Target, a DUF2958 domain-containing protein from unclassified Nocardioides: MNADDLRGHDFYPSEDVLDTIPRLYATEDTSLWEKTVHLHYFVGACDWYIAELGEDRRIAFGYVNMGDPQNAEWGYIDLVELRQIVVDTRHGFSVVVERDLHWTPTVFGDVNDRRVR
Starting binder, a nanobody numbered sequentially from its first residue: QVQLVESGGGLVQAGGSLRLSCAASGSVDSIILYGWYRQAPGKERELVAAILKRSGYTYYADSVKGRFTISRDNAKNTVYLQMNSLKPEDTAVYYCAADTSDDLEVYWGQGTQVTVSS

Here is the predicted structure of the unmutated complex.
């Protein structure tokens, strides 16, 4: 069973939502704290906050926390690879990266994530 | 450190229902999933159901699917197991479990006995 079978929701939002996300480099004149986060993905203690998305809908620019806040940073994210991640738990079942279905566009400085603050 | 306290076990006739509760305390913000396990005499402890804390997505053992429902209330730091259509083979000690993001160990409750009579 692949990651999409396990997820229970669409990894990508609708085309209408995707079309609202700035293209790569489109927000280069906006400070990191003032960038708008359009999508949020998570699994376990890991978080990916998406601010820009390439036209091919594969490469994104955003803030990544892999469970260690001291190593969280802005960078490029391969969403196709993120979509395919399957993590085997110690309990005999697997988890996948989930899209935050309750996310609304939010300025990064206003993101309510203890690890960001 | 997370502490887990189960309640709701007891004796019930086959076909009956029970609801188990597990209250979490301590470093509860670090919890990433809850599980219910069970152990019958002479058998190994087995996963019954699990729920992801953030998304609420659930997993069930095939033997309980359709009969048991796991749920959680994050405001109360409590996980539940609703057990319907109980069978004698469901007889076991039921344990609440939690994984956290910041260590390599599963936290366990003390267990609560469920006994299903014929």
């Amino acid at each position: 069973m692949n990651a999409d079978d396990l997820r229970g929701h669409d990894f990508y939002p609708s085309e209408d939502v995707l079309d609202t996300i700035p293209r790569l480099y489109a927000t280069e004149d906006t400070s990191l704290w003032e960038k708008t986060v359009h999508l949020h993905y998570f699994v376990g203690a890991c978080d990916w906050y998406i601010a820009e998305l390439g036209e091919d809908r594969r490469i994104a620019f955003g803030y990544v926390n892999m469970g260690d806040p001291q190593n969280a940073e802005w960078g490029y994210i391969d969403l196709v690879e993120l979509r395919q991640i399957v993590v085997d738990t110690r309990h005999g079942f697997s988890v996948v990266v989930e899209r935050d279905l309750h996310w609304t566009p939010t300025v990064f400085g206003d993101v309510n994530d203890r690890r960001v603050r | 450190q997370v502490q887990l306290v189960e309640s709701g076990g007891g004796l019930v006739q086959a076909g009956g229902s029970l609801r188990l509760s597990c209250a979490a305390s301590g470093s509860v913000d670090s919890i990433i999933l809850y599980g219910w396990y069970r152990q019958a005499p002479g058998k190994e402890r087995e996963l019954v159901a699990a729920i992801l804390k953030r998304s609420g997505y659930t997993y069930y053992a095939d033997s309980v699917k359709g009969r048991f429902t796991i749920s959680r209330d994050n405001a109360k730091n409590t996980v539940y197991l609703q057990m319907n259509s109980l069978k004698p083979e469901d007889t076991a000690v039921y344990y609440c479990a939690a994984d956290t993001s910041d260590d390599l160990e599963v936290y366990w409750g003390q267990g609560t006995q469920v006994t299903v009579s014929s």
Everything said here about structure or binding comes out of a computer model; none of it has been measured in a lab.

Q: Start with CDR1 of the nanobody, where L33 sits against the target's H91. Is binding to the target diminished in the L33->I variant?
A: No, it is predicted to be enhanced, so I33 joins the baseline. L33 packs only on H91, while I33 packs on T89, H91 and F93 of the target. The swap keeps the side chain greasy and the same size but changes its branching, which probably suits this patch better. Y57 of the binder also picks up hydrogen bonds to H9 and to the backbone of R7.

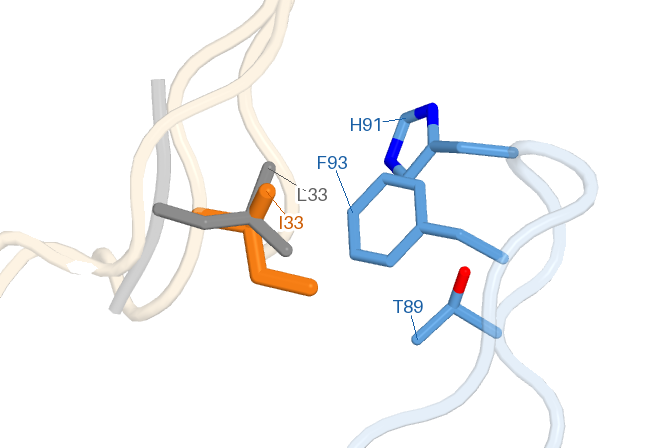
Close-up of L33->I, with the old side chain in gray, the new one in orange and target residues T89, H91 and F93 in blue. Throughout, dashed lines are the polar contacts of just the one model drawn; the text follows the consensus of the predictions, so the two can differ.

Q: I'm worried that L52->Y/D99->L, one swap in CDR2 and one in CDR3, might wreck binding. Should I be?
A: Yes, binding is predicted to be far worse, and the baseline stays put. L52 packs on the target's V95; Y52 instead packs on L6 and hydrogen-bonds to the backbone of S94. D99 hydrogen-bonds to H91, and L99 can only pack, on F93. The whole binder also settles in a different pose. Losing the acid at 99 may matter, but this round can't separate the two swaps.

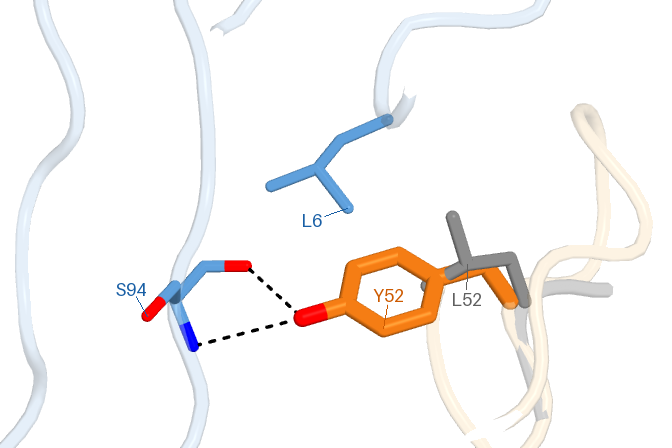
Close-up of L52->Y, with the old binder laid onto the new pose and target residues L6 and S94 shown.

Q: Now D99->E alone, which keeps the acid and makes it one carbon longer. Is it correct to say that this variant outperforms the baseline in binding the target?
A: Incorrect; predicted performance is on par, and the baseline keeps D99. E99 still hydrogen-bonds to H91 and packs there, and it also forms a salt bridge with the target's R90. Meanwhile Y57 loses its hydrogen bonds to H9 and the R7 backbone. Those changes may roughly cancel. Either way, the negative charge next to R90 is preserved.

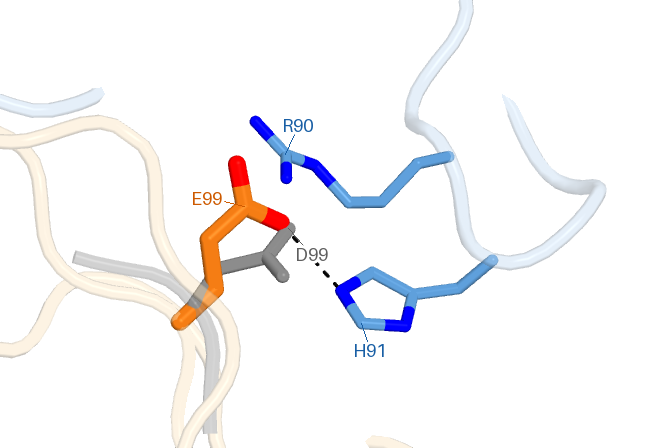
Close-up of D99->E, with target residues R90 and H91 shown.

Q: In CDR2, R54 reaches a pocket lined by the target's F42, G44 and D47. After the R54->G swap, is binding to the target going down?
A: Yes, it goes down by a wide margin in the model, and R54 stays. The arginine forms a salt bridge with D47, hydrogen-bonds to the backbone of G44 and packs on F42, despite the like charge of R115 close by. Glycine has no side chain to do any of this, and the model no longer places the variant with confidence. The likely reason is the loss of both charge and reach.

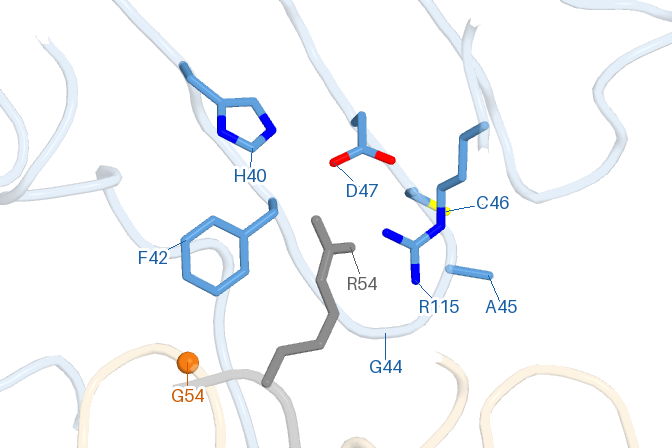
Close-up of R54->G, with target residues H40, F42, G44, A45, C46, D47 and R115 shown.

Q: Next come two swaps together, S30->Q in CDR1 and V106->L in CDR3. Is binding to the target diminished in the S30->Q/V106->L variant?
A: No, it is expected to improve, and both swaps enter the baseline. Neither S30 nor Q30 holds a steady contact with the target. V106 and L106 both pack on R90 and H91, though leucine is larger and may fill that spot better. D103 of the binder also gains a salt bridge with R90. The pair was tried together, so the credit can't be divided.

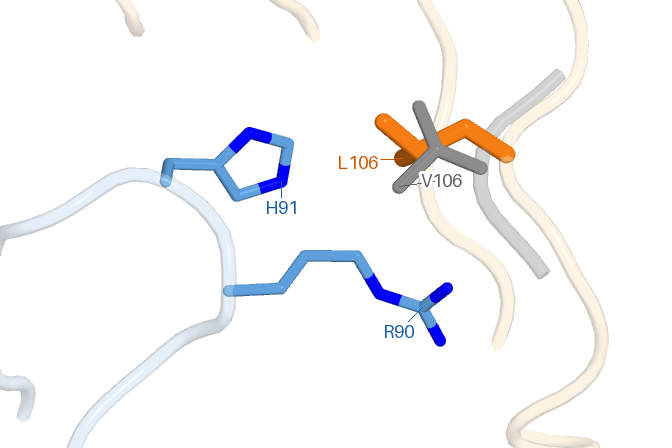
Close-up of V106->L, with target residues R90 and H91 shown.

Q: I'm worried that Y59->T, which trims a CDR2 side chain resting on the target's F93, might wreck binding. Should I be?
A: Yes, binding is predicted to worsen, and Y59 stays. Both residues pack on F93, but threonine is small and has no ring, so it probably covers F93 less well. Further off, D99 no longer packs on H91 and D103 loses its salt bridge with R90.

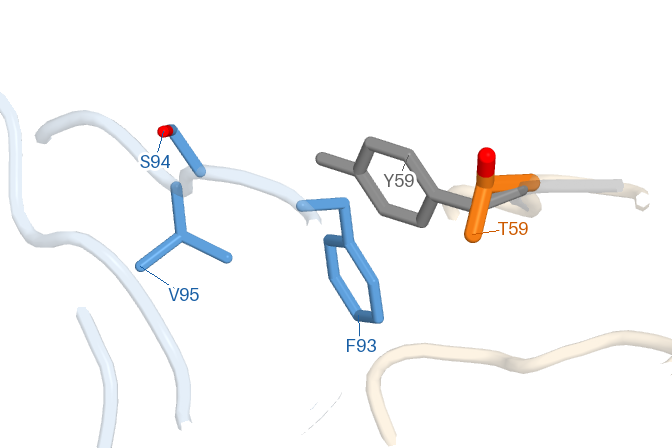
Close-up of Y59->T, with target residues F93, S94 and V95 shown.

Q: Two CDR3 swaps this time, D99->L/L106->V. Does this variant outperform the baseline in binding the target?
A: No; it is predicted to fall far short, and the baseline is unchanged. D99 holds R90 through a salt bridge and H91 through a hydrogen bond, while L106 packs on both. With the two swaps in place, the model can't settle on a reliable arrangement. Leucine can't replace an acid's charge beside R90, which fits the drop, though L106->V may contribute too.

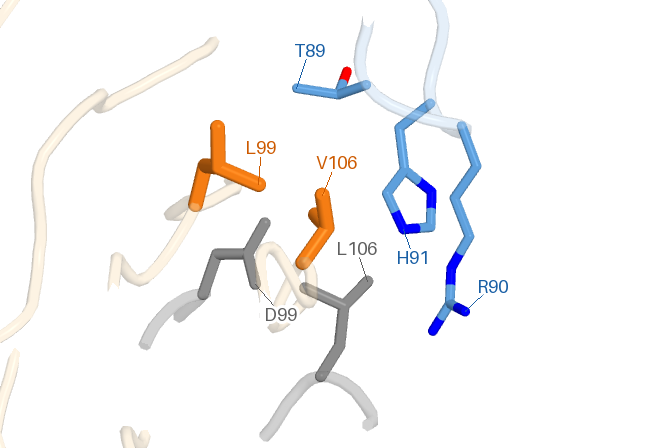
Close-up of D99->L/L106->V, with target residues T89, R90 and H91 shown.

Q: What about a large aromatic at the same spot? After the D99->W swap, is binding to the target going down?
A: Yes, and the predicted drop is large, so D99 remains. Here the swap stands alone. Tryptophan offers plenty of surface but no negative charge to pair with R90, and again no trustworthy pose comes out. Its bulk may be a second problem.

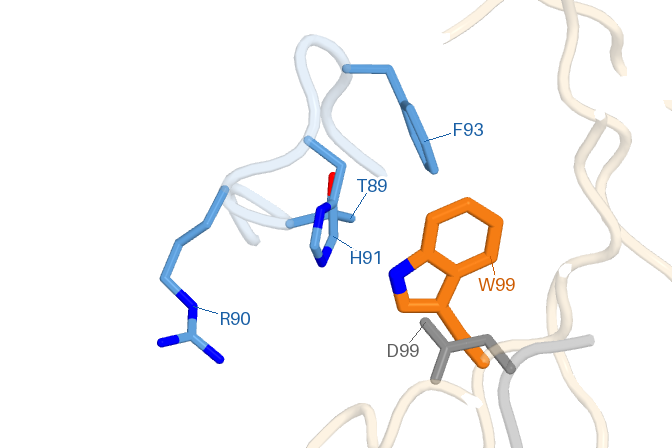
Close-up of D99->W, with target residues T89, R90, H91 and F93 shown.

Q: A50 is a small CDR2 residue packed on the target's F93. Is binding to the target diminished in the A50->I variant?
A: Yes, severely, according to the model, and alanine stays. On paper I50 touches more, packing on H91 as well as F93. But I33 and L47 of the binder both lose their packing on F93. The bigger side chain probably crowds its neighbors, so what it gains comes at their expense.

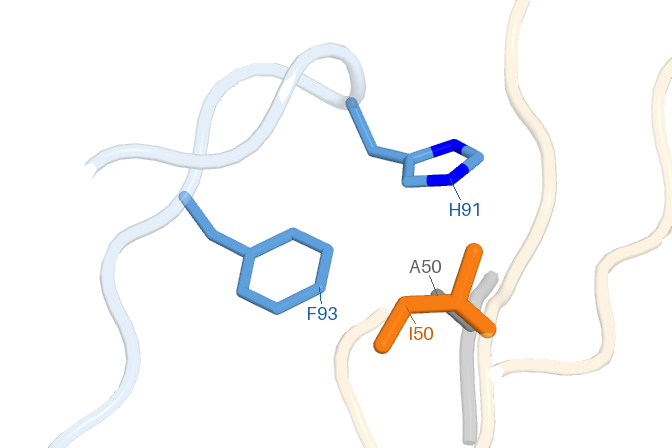
Close-up of A50->I, with target residues H91 and F93 shown.

Q: I'm worried that Y57->K, trading a CDR2 aromatic for a positive charge, might wreck binding. Should I be?
A: No, it is predicted to enhance it, and K57 joins the baseline. In the current baseline Y57 only grazes R7 and G8 of the target. K57 hydrogen-bonds to the backbone of L6 and R7. A long, polar side chain is probably a better match for exposed backbone than a ring with little to pack on.

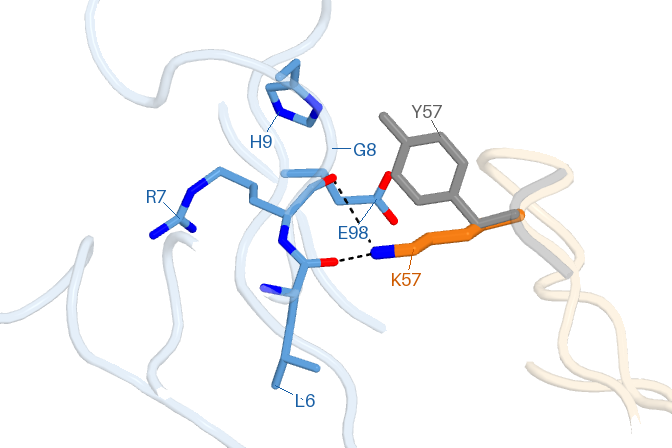
Close-up of Y57->K, with target residues L6, R7, G8, H9 and E98 shown.

Q: Back to position 59, now with a greasy replacement. Is it correct to say that the Y59->L variant outperforms the baseline in binding the target?
A: Incorrect; it is predicted to underperform badly, and Y59 stays. L59 still packs on F93, and other binder residues even gain contacts: I33 with T89, L52 with F93, and K57 with E98 through a salt bridge. Only L47 loses its packing on F93. The contact list doesn't really explain so large a drop; the missing aromatic ring is a reasonable suspect.

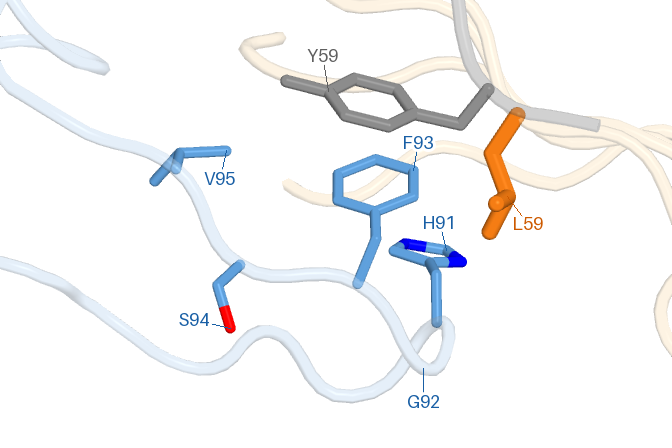
Close-up of Y59->L, with target residues H91, G92, F93, S94 and V95 shown.

Q: S55 in CDR2 and L104 in CDR3 are swapped together. After S55->G/L104->V, is binding to the target going down?
A: No, it stays about level in the model, and the baseline is kept. S55 packs on F42 and hydrogen-bonds to E98; G55 merely brushes both. On the other side, V104 makes a backbone hydrogen bond to R90, and R54 adds one to the backbone of C46. These gains may offset the loss, so S55 isn't shown to be dispensable by itself.

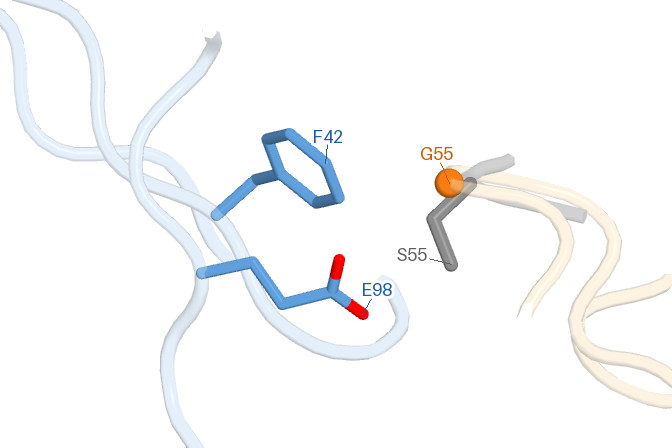
Close-up of S55->G, with target residues F42 and E98 shown.

Q: L52 packs on the target's V95, and phenylalanine would be a larger greasy choice. Is binding to the target diminished in the L52->F variant?
A: Yes, strongly so by prediction, and L52 stays. F52 packs on G44 as well as V95, and K57 gains a salt bridge with E98. Yet I33 lets go of F93, R54 stops packing on F42, and S55 loses its hydrogen bond to E98. The ring is probably too big for this spot and disturbs the residues around it.

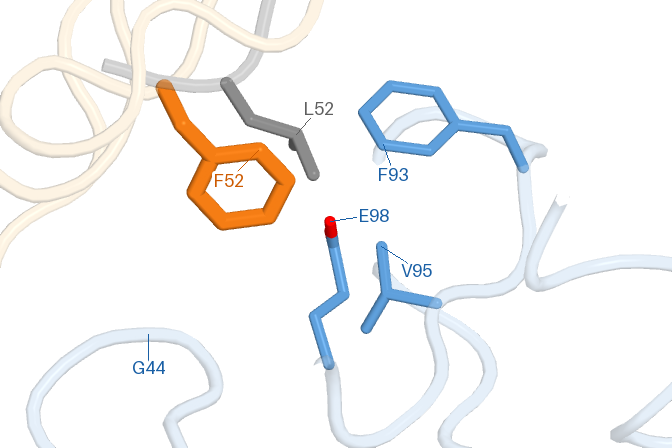
Close-up of L52->F, with target residues G44, F93, V95 and E98 shown.

Q: I'm worried that I32->Y/S55->H, one swap in CDR1 and one in CDR2, might wreck binding. Should I be?
A: Yes, a large loss is predicted, and the baseline holds. Y32 packs on G44 just as I32 does. H55 packs on F42 and E98 but gives up serine's hydrogen bond to E98. Other contacts are gained, so the list leaves much of the drop unexplained, and the two swaps can't be told apart.

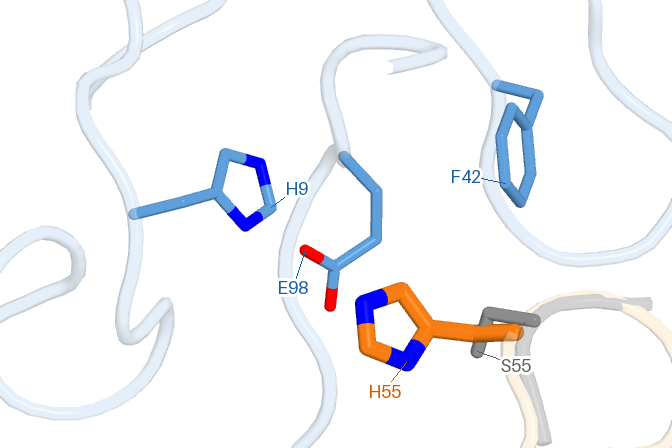
Close-up of S55->H, with target residues H9, F42 and E98 shown.

Q: S101 in CDR3 makes only slight contact with the target's A45. Does the S101->G variant outperform the baseline in binding the target?
A: No; the two are predicted to be on par, and S101 stays. G101 lightly touches R90 instead. D103 loses its salt bridge with R90 while L104 gains a backbone hydrogen bond to it, perhaps a fair trade. A side chain that does so little is easily spared.

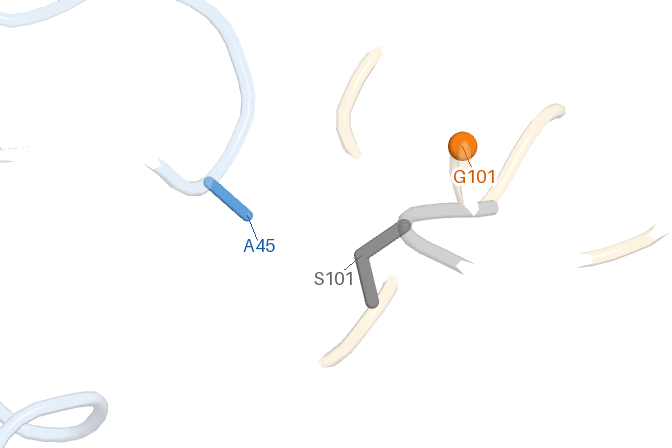
Close-up of S101->G, with target residue A45 shown.

Q: Finally, R54->T/D99->N replaces two charged residues with neutral polar ones. Is binding to the target going down?
A: Yes, steeply, in the model's view, and the baseline stands. R54 pairs with D47, and D99 with R90. Threonine and asparagine can still hydrogen-bond but carry no charge, and the model finds no dependable pose. Losing both salt bridges is the likely reason, though the round doesn't say which matters more.

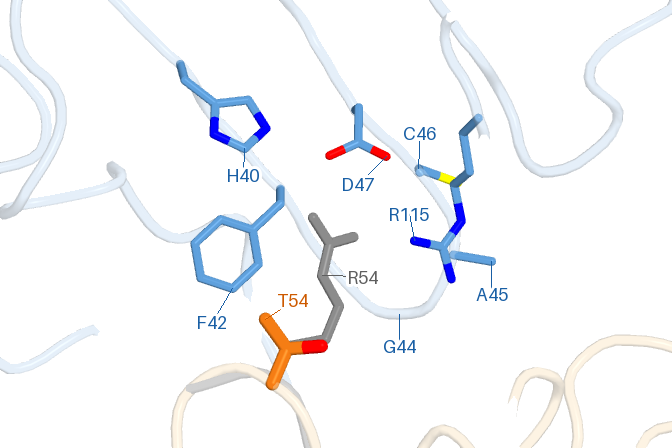
Close-up of R54->T, with the variant laid onto the earlier design's pose and target residues H40, F42, G44, A45, C46, D47 and R115 shown.

Q: So which design comes out best?
A: The one carrying L33->I, S30->Q, V106->L and Y57->K, predicted to bind far better than the start, with a confidently modelled interface.
Best design: QVQLVESGGGLVQAGGSLRLSCAASGSVDQIIIYGWYRQAPGKERELVAAILKRSGKTYYADSVKGRFTISRDNAKNTVYLQMNSLKPEDTAVYYCAADTSDDLELYWGQGTQVTVSS

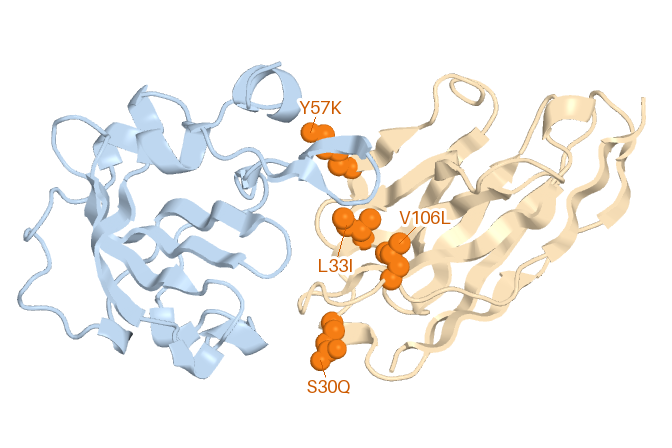
The whole complex, with the target in pale blue, the binder in pale orange and the side chains that differ from the start as orange spheres.

Q: What does this target want from a binder?
A: The predictions favor two charged anchors. Position 54 wants arginine for D47, F42 and the G44 backbone; glycine fails there alone, and threonine fails alongside D99->N. Position 99 wants an acid for R90 and H91: aspartate and glutamate come out level, tryptophan fails alone, and leucine and asparagine fail in pairs.

Between them lies a greasy patch around H91, F93 and V95 that is fussy about size. It favors isoleucine at 33, alanine at 50, leucine at 52 and tyrosine at 59. Avoid bulk at 50 and 52, and don't trade away the ring at 59. Leucine at 106 looks good, but its gain is shared with S30->Q. At the edge, lysine at 57 suits the backbone of L6 and R7. Position 101 tolerates glycine, while 55 remains unsettled because it only changed alongside other residues. Above all, count contacts with caution: A50->I and L52->F both add some of their own, and both are predicted to bind far worse.